Changes to a minibinder against ferrous iron transport protein A

The target was ferrous iron transport protein A from Chloroflexota.

Target sequence: MPFEEIFPLVQAAAGQEVRLVDINGGRRLTHRLVEMGLTPGVRFRILQNSGGPLLLAISDARIALGRGMADQMNVTVD

Starting binder sequence: EPVAISPGNFVFIMPAADPEIERRIRGALGRMELLEKRIERAEREAKSPAEARRLFQELFDRLTELNREAEALAEARQ

A model of the two together, with the target as the first chain:
Amino acid sequence: MPFEEIFPLVQAAAGQEVRLVDINGGRRLTHRLVEMGLTPGVRFRILQNSGGPLLLAISDARIALGRGMADQMNVTVD
Amino acid sequence: EPVAISPGNFVFIMPAADPEIERRIRGALGRMELLEKRIERAEREAKSPAEARRLFQELFDRLTELNREAEALAEARQ
Repeated sequence: MPFEEIFPLVQAAAGQEVRLVDINGGRRLTHRLVEMGLTPGVRFRILQNSGGPLLLAISDARIALGRGMADQMNVTVD
Repeated sequence: EPVAISPGNFVFIMPAADPEIERRIRGALGRMELLEKRIERAEREAKSPAEARRLFQELFDRLTELNREAEALAEARQ
């Protein structure tokens, strides 16, 4: 059905549900994000992205993410 | 808990426990967006971003306190 388009998380729109494809950062960044539950394959929803920090919803948690980090995370619309 | 503190390079996790706390967090994120833009403009124009960085840090500190309030509320409700 839909073709999976992969794009940086920083470009995701509020209201979209996305799946993390990979983290295009160094080993330390990847490890840190994985410890927080942001592993490849995880699904989450964008609550806010209006040009500043992003707010994400994962299960019962919220994650506020700086745009520099979001630019290093690739997602697809799910 | 905050992982790193700089515009663009931070991660912040909070429980989704209280609509009022969530509203305050969204407000703080919006103000941080404005400050990030002011920092970028100041750097582009060879002007000091020090005041905007200081205000950004203050907002980040308030986000940390809001997160502690949310955690305390979630623990009390569980």

All structures and binding effects described here were predicted by computation, and none was measured in a laboratory.

The first design, G8L+F10A, was inferior to the start by the score. It put leucine in a binder loop and removed an aromatic ring from the second strand. Neither sequence could be placed reliably on the target, so no contacts explained the difference, and the start was kept.

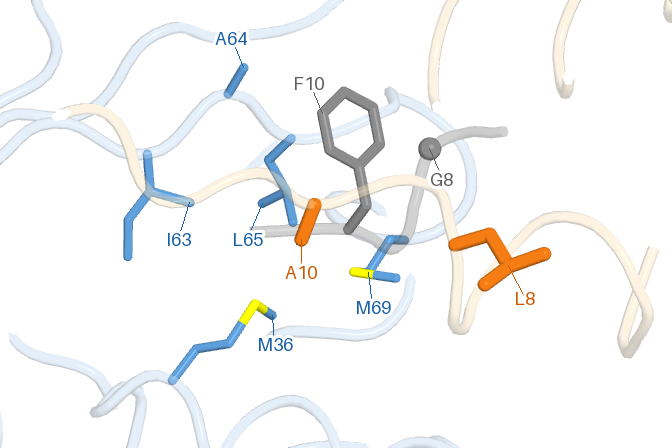
G8L+F10A near target M36, I63, A64, L65 and M69, with the old binder laid onto the new pose, old side chains gray, new ones orange and target residues blue. Here and below, any dashes link polar atoms that lie close in one sampled model; only those that persist from model to model count as bonds in the text.

With L29N+E33K, predicted affinity fell. Both changes lay in the binder's first helix, one making a hydrophobic residue polar and the other reversing a charge. The binding mode remained uncertain, as did the cause.

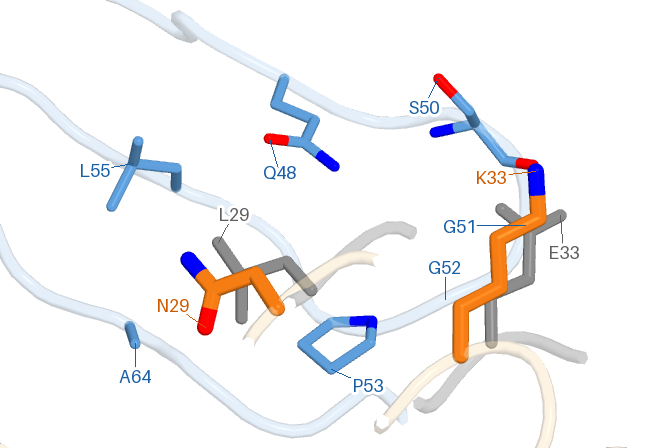
L29N+E33K with target Q48, S50, P53, L55 and A64.

G8L+E22Y was also inferior to the start by the score. The loop leucine came this time with tyrosine in place of a helix glutamate, and again there was no dependable interface to interpret.

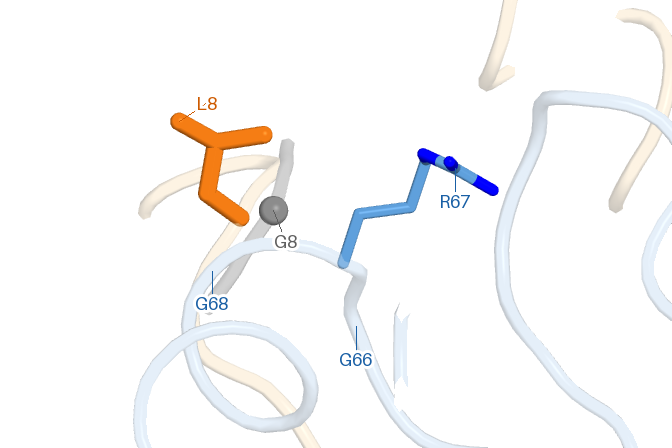
G8L beside target G66, R67 and G68.

V11I+M14W raised predicted affinity and became the best design so far. The binder now had a defined position, its second strand paired with a target strand. Binder I11 sat against target M36, I63, L65 and M69, while binder W14 touched target L55, R62, I63 and A64 and made a backbone hydrogen bond with that arginine. Larger hydrophobic side chains plausibly fitted these surfaces better, although neither change was tested alone.

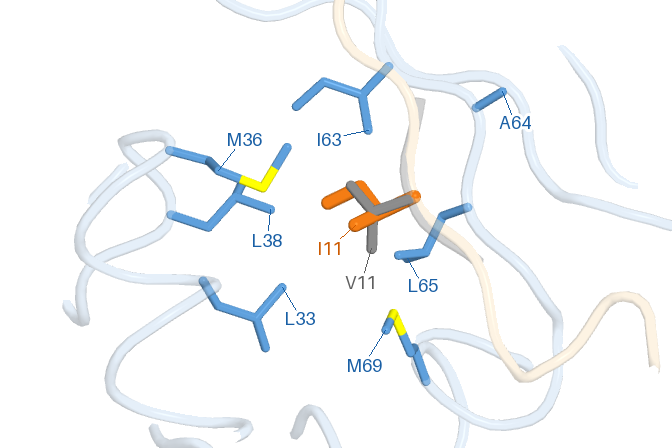
V11I among target L33, M36, L38, I63, L65 and M69.

On that new background, G8S+F10V lowered predicted affinity. Binder G8 had made a backbone hydrogen bond with target M69. Binder F10 had made another with target G66 and lain across target P53, A64, L65 and G66. The new design could not be placed with confidence. Valine may have been too short to cover that patch, or serine may have restricted the loop.

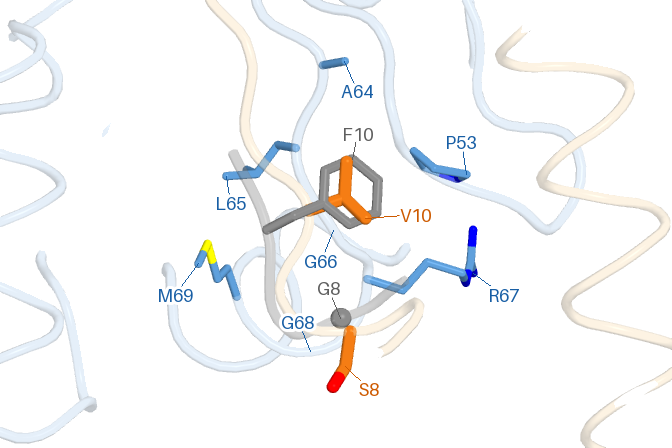
G8S+F10V with target P53 and A64 through M69.

I11A left predicted affinity about the same, and isoleucine was retained. Alanine at this strand position still touched target M36 and M69 but no longer reached I63 or L65. Those contacts were apparently dispensable here, which cautioned against crediting the earlier gain to isoleucine alone.

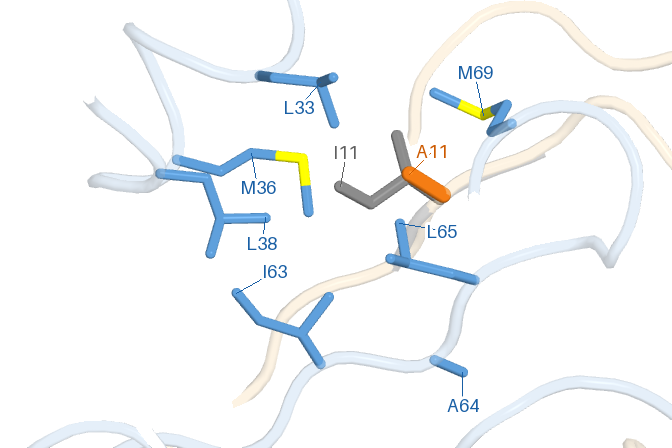
I11A among target M36, I63, L65 and M69.

W14Q+A16G was far inferior by the score to the best design so far. It replaced the broad ring that had covered the target strand with a polar amide. It also removed the methyl of binder A16, a loop residue that had touched target R62 and shared a backbone hydrogen bond with target D60. The binding mode became uncertain, perhaps through lost packing, a looser loop or both.

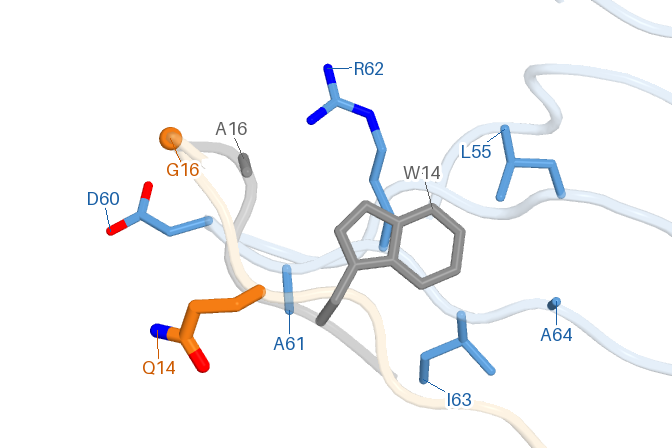
W14Q+A16G with target L55 and D60 through A64.

Predicted affinity fell steeply with F12I+W14G, and no reliable placement remained. Binder F12 had contributed only a backbone hydrogen bond with target A64, whereas binder W14 had packed broadly. Glycine offers no side chain and tends to destabilize strands, making it the likelier culprit, though the pair did not separate the effects.

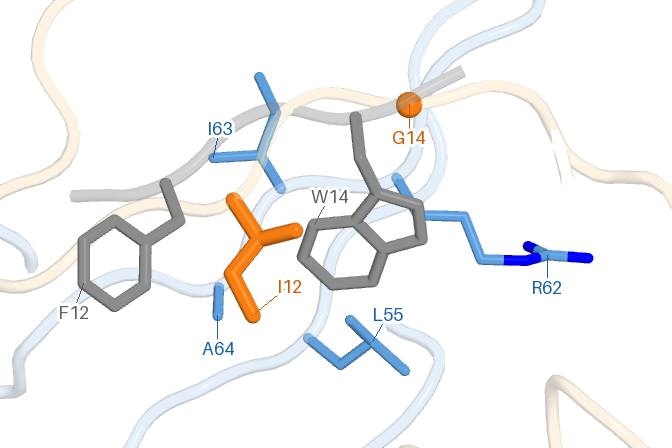
F12I+W14G with target L55, R62, I63 and A64.

The single change F10M proved inferior by the score. Methionine kept this strand position hydrophobic, yet the complex was no longer well defined. This suggested that the target surface at P53 and A64 through G66 suited a flat, rigid ring better than a flexible chain.

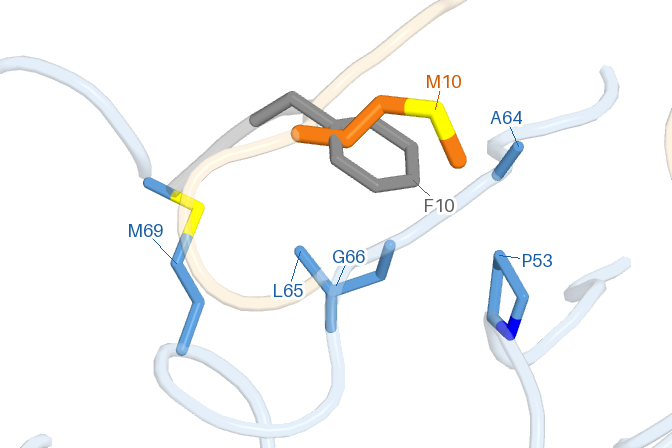
F10M with target P53, A64, L65, G66 and M69.

E22M+L29F brought a fall in predicted affinity. In the binder's first helix, E22 had formed a salt bridge with target R62, and L29 had rested on target P53 and A64. Methionine could not supply the charge, and phenylalanine may have crowded the leucine's space. With the new placement uncertain, either could have been responsible.

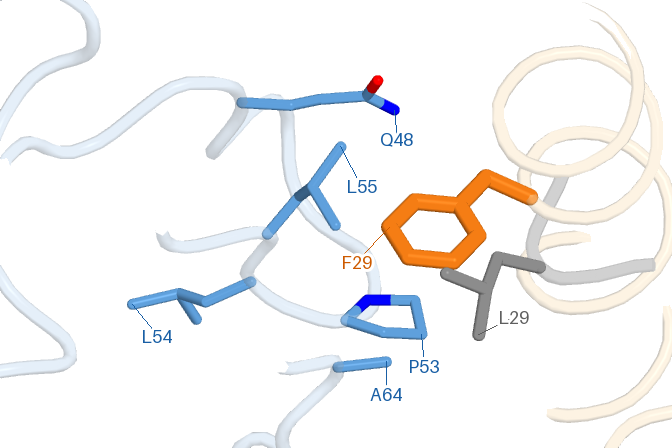
L29F with target Q48, P53, L54, L55 and A64.

G8L+P15F was roughly level with the best design so far by the score and was not carried forward. Binder L8 only grazed target G66 and lacked glycine's backbone bond with target M69. Binder F15 packed against target D60 and A61, which proline had merely brushed. Meanwhile binder W14 and R26 lost contact with target L55, and binder A16 with target R62, so gains and losses may have cancelled.

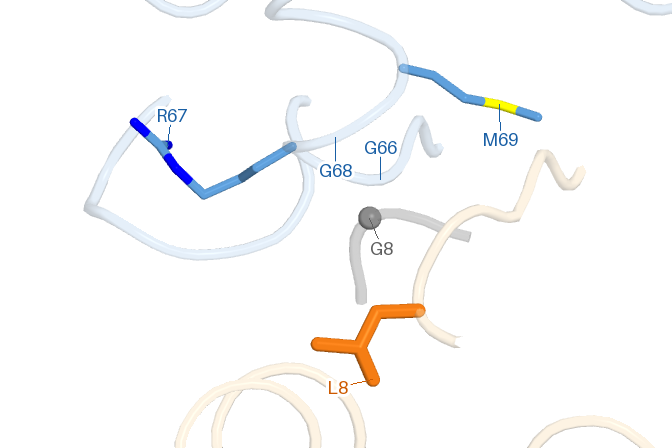
G8L beside target G66, R67, G68 and M69.

F10N+E33R sent predicted affinity sharply down and left the binding mode unresolved. Asparagine put a small polar group where the strand's ring had covered a largely nonpolar patch. In the helix, binder E33 had hydrogen bonded to target S50 and lain against target G51 and G52, a fit that the longer, positive arginine might not reproduce. Either loss could have contributed.

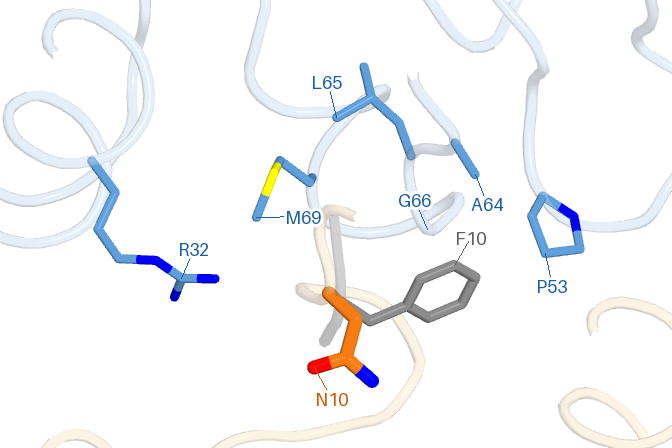
F10N with target R32, P53, A64, L65, G66 and M69.

After I13M+R26W, predicted affinity was essentially unchanged, and neither change was kept. On the strand, methionine touched the same target residues as isoleucine: M36, A61 and I63. On the helix, tryptophan kept arginine's contact with target L55 and added target Q48. Possibly offsetting this, binder A16 lost its packing with target R62, and binder E33 its hydrogen bond to target S50.

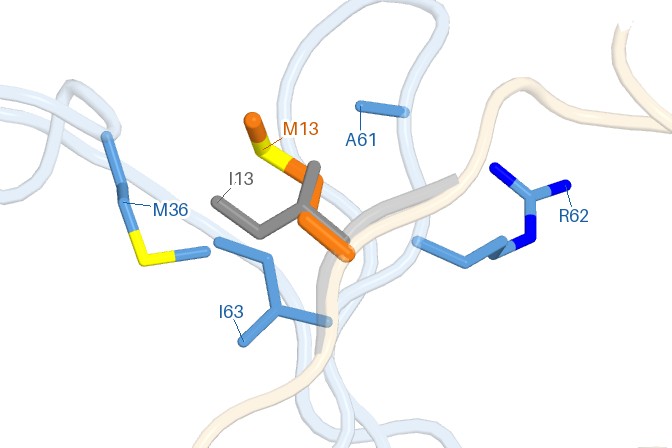
I13M with target M36, A61, R62 and I63.

G8L+F10W was superior by the score and became the best design so far, with I11 and W14 still in the binder. Tryptophan preserved phenylalanine's packing partners and its backbone bond with target G66. The backbone of binder L8 bonded with target G68 as well as M69. Binder N9 gained packing with target G68 and a hydrogen bond to the target M69 backbone, and binder V3 reached target R32. The larger ring may have helped seat the adjacent loop, since G8L had brought no gain in earlier pairings, but F10W was never tested alone.

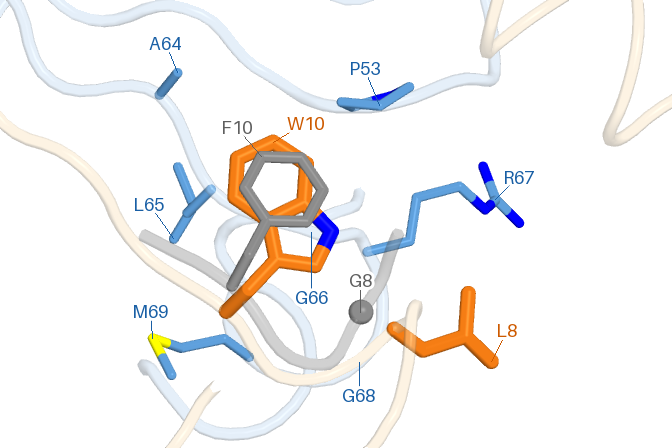
G8L+F10W with target P53 and A64 through M69.

Adding F12I raised predicted affinity again, and the change was kept. Like phenylalanine, isoleucine made only a backbone hydrogen bond with target A64, so the local contacts did not explain the gain. Elsewhere, binder L8 gained packing and binder E36 a salt bridge with target R67, and binder R26 hydrogen bonded to the target L47 backbone. Binder V3 lost target R32, while binder N9 lost its packing with target G68 and a hydrogen bond to target Q72. Isoleucine's preference for strands may have adjusted how the binder sat.

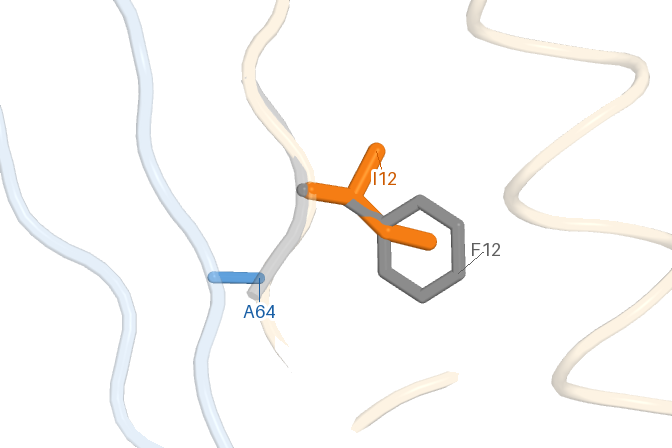
F12I beside target A64.

L8F+W14M was superior by the score to that design and replaced it. Binder F8 kept the loop's backbone bonds with target G68 and M69 but lost leucine's packing with target R67. The restored binder M14 kept the backbone bond and packing with target R62 but did not reach target A64. Binder N9 regained target G68 and binder R26 packed against target L47, while binder I13 lost target A61 and I63. These mixed shifts explained neither the gain nor which change produced it.

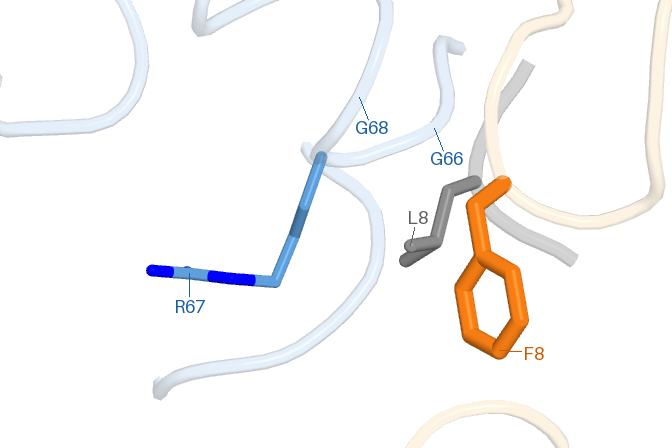
L8F beside target G66, R67 and G68.

That design was the best overall and far superior to the start by the score. It carried G8F+F10W+V11I+F12I and had a confidently predicted interface.

Final binder sequence: EPVAISPFNWIIIMPAADPEIERRIRGALGRMELLEKRIERAEREAKSPAEARRLFQELFDRLTELNREAEALAEARQ

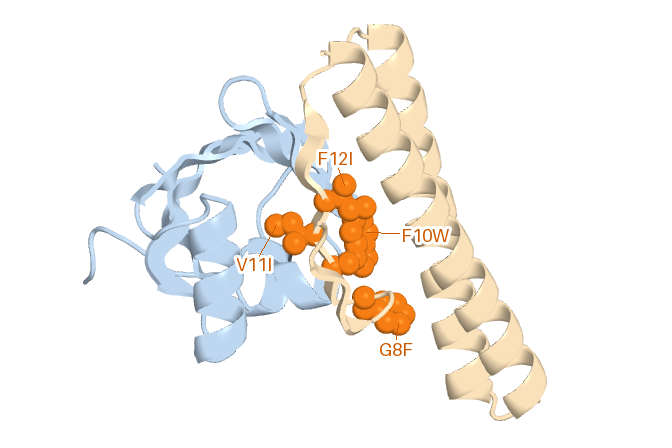
The whole final complex, with the target pale blue, the binder pale orange and side chains that differ from the start as orange spheres.

The predictions favored a binder strand paired with the target's, with backbone hydrogen bonds from binder positions 10, 12 and 14 to target G66, A64 and R62, extended at either end by binder positions 8 and 16. Binder position 10 did best with an aromatic ring, ultimately tryptophan, over target P53 and A64 through G66. Isoleucine was preferred to phenylalanine at binder position 12. Binder positions 11 and 13 faced the hydrophobic patch around target M36 and tolerated some variation among nonpolar residues. Binder position 14 accepted tryptophan or methionine, and position 8 accepted leucine or phenylalanine alongside W10.

The binder's first helix supplied the rest: E22 paired with target R62, R26 reached target L47, Q48 and L55, and E33 hydrogen bonded to target S50, while binder L29, M32 and E36 gathered around target P53. The predictions argued against removing the ring at binder position 10. On the weaker evidence of paired changes, they also disfavored glycine or glutamine at binder position 14 and the replacements tried for binder E22, L29 and E33.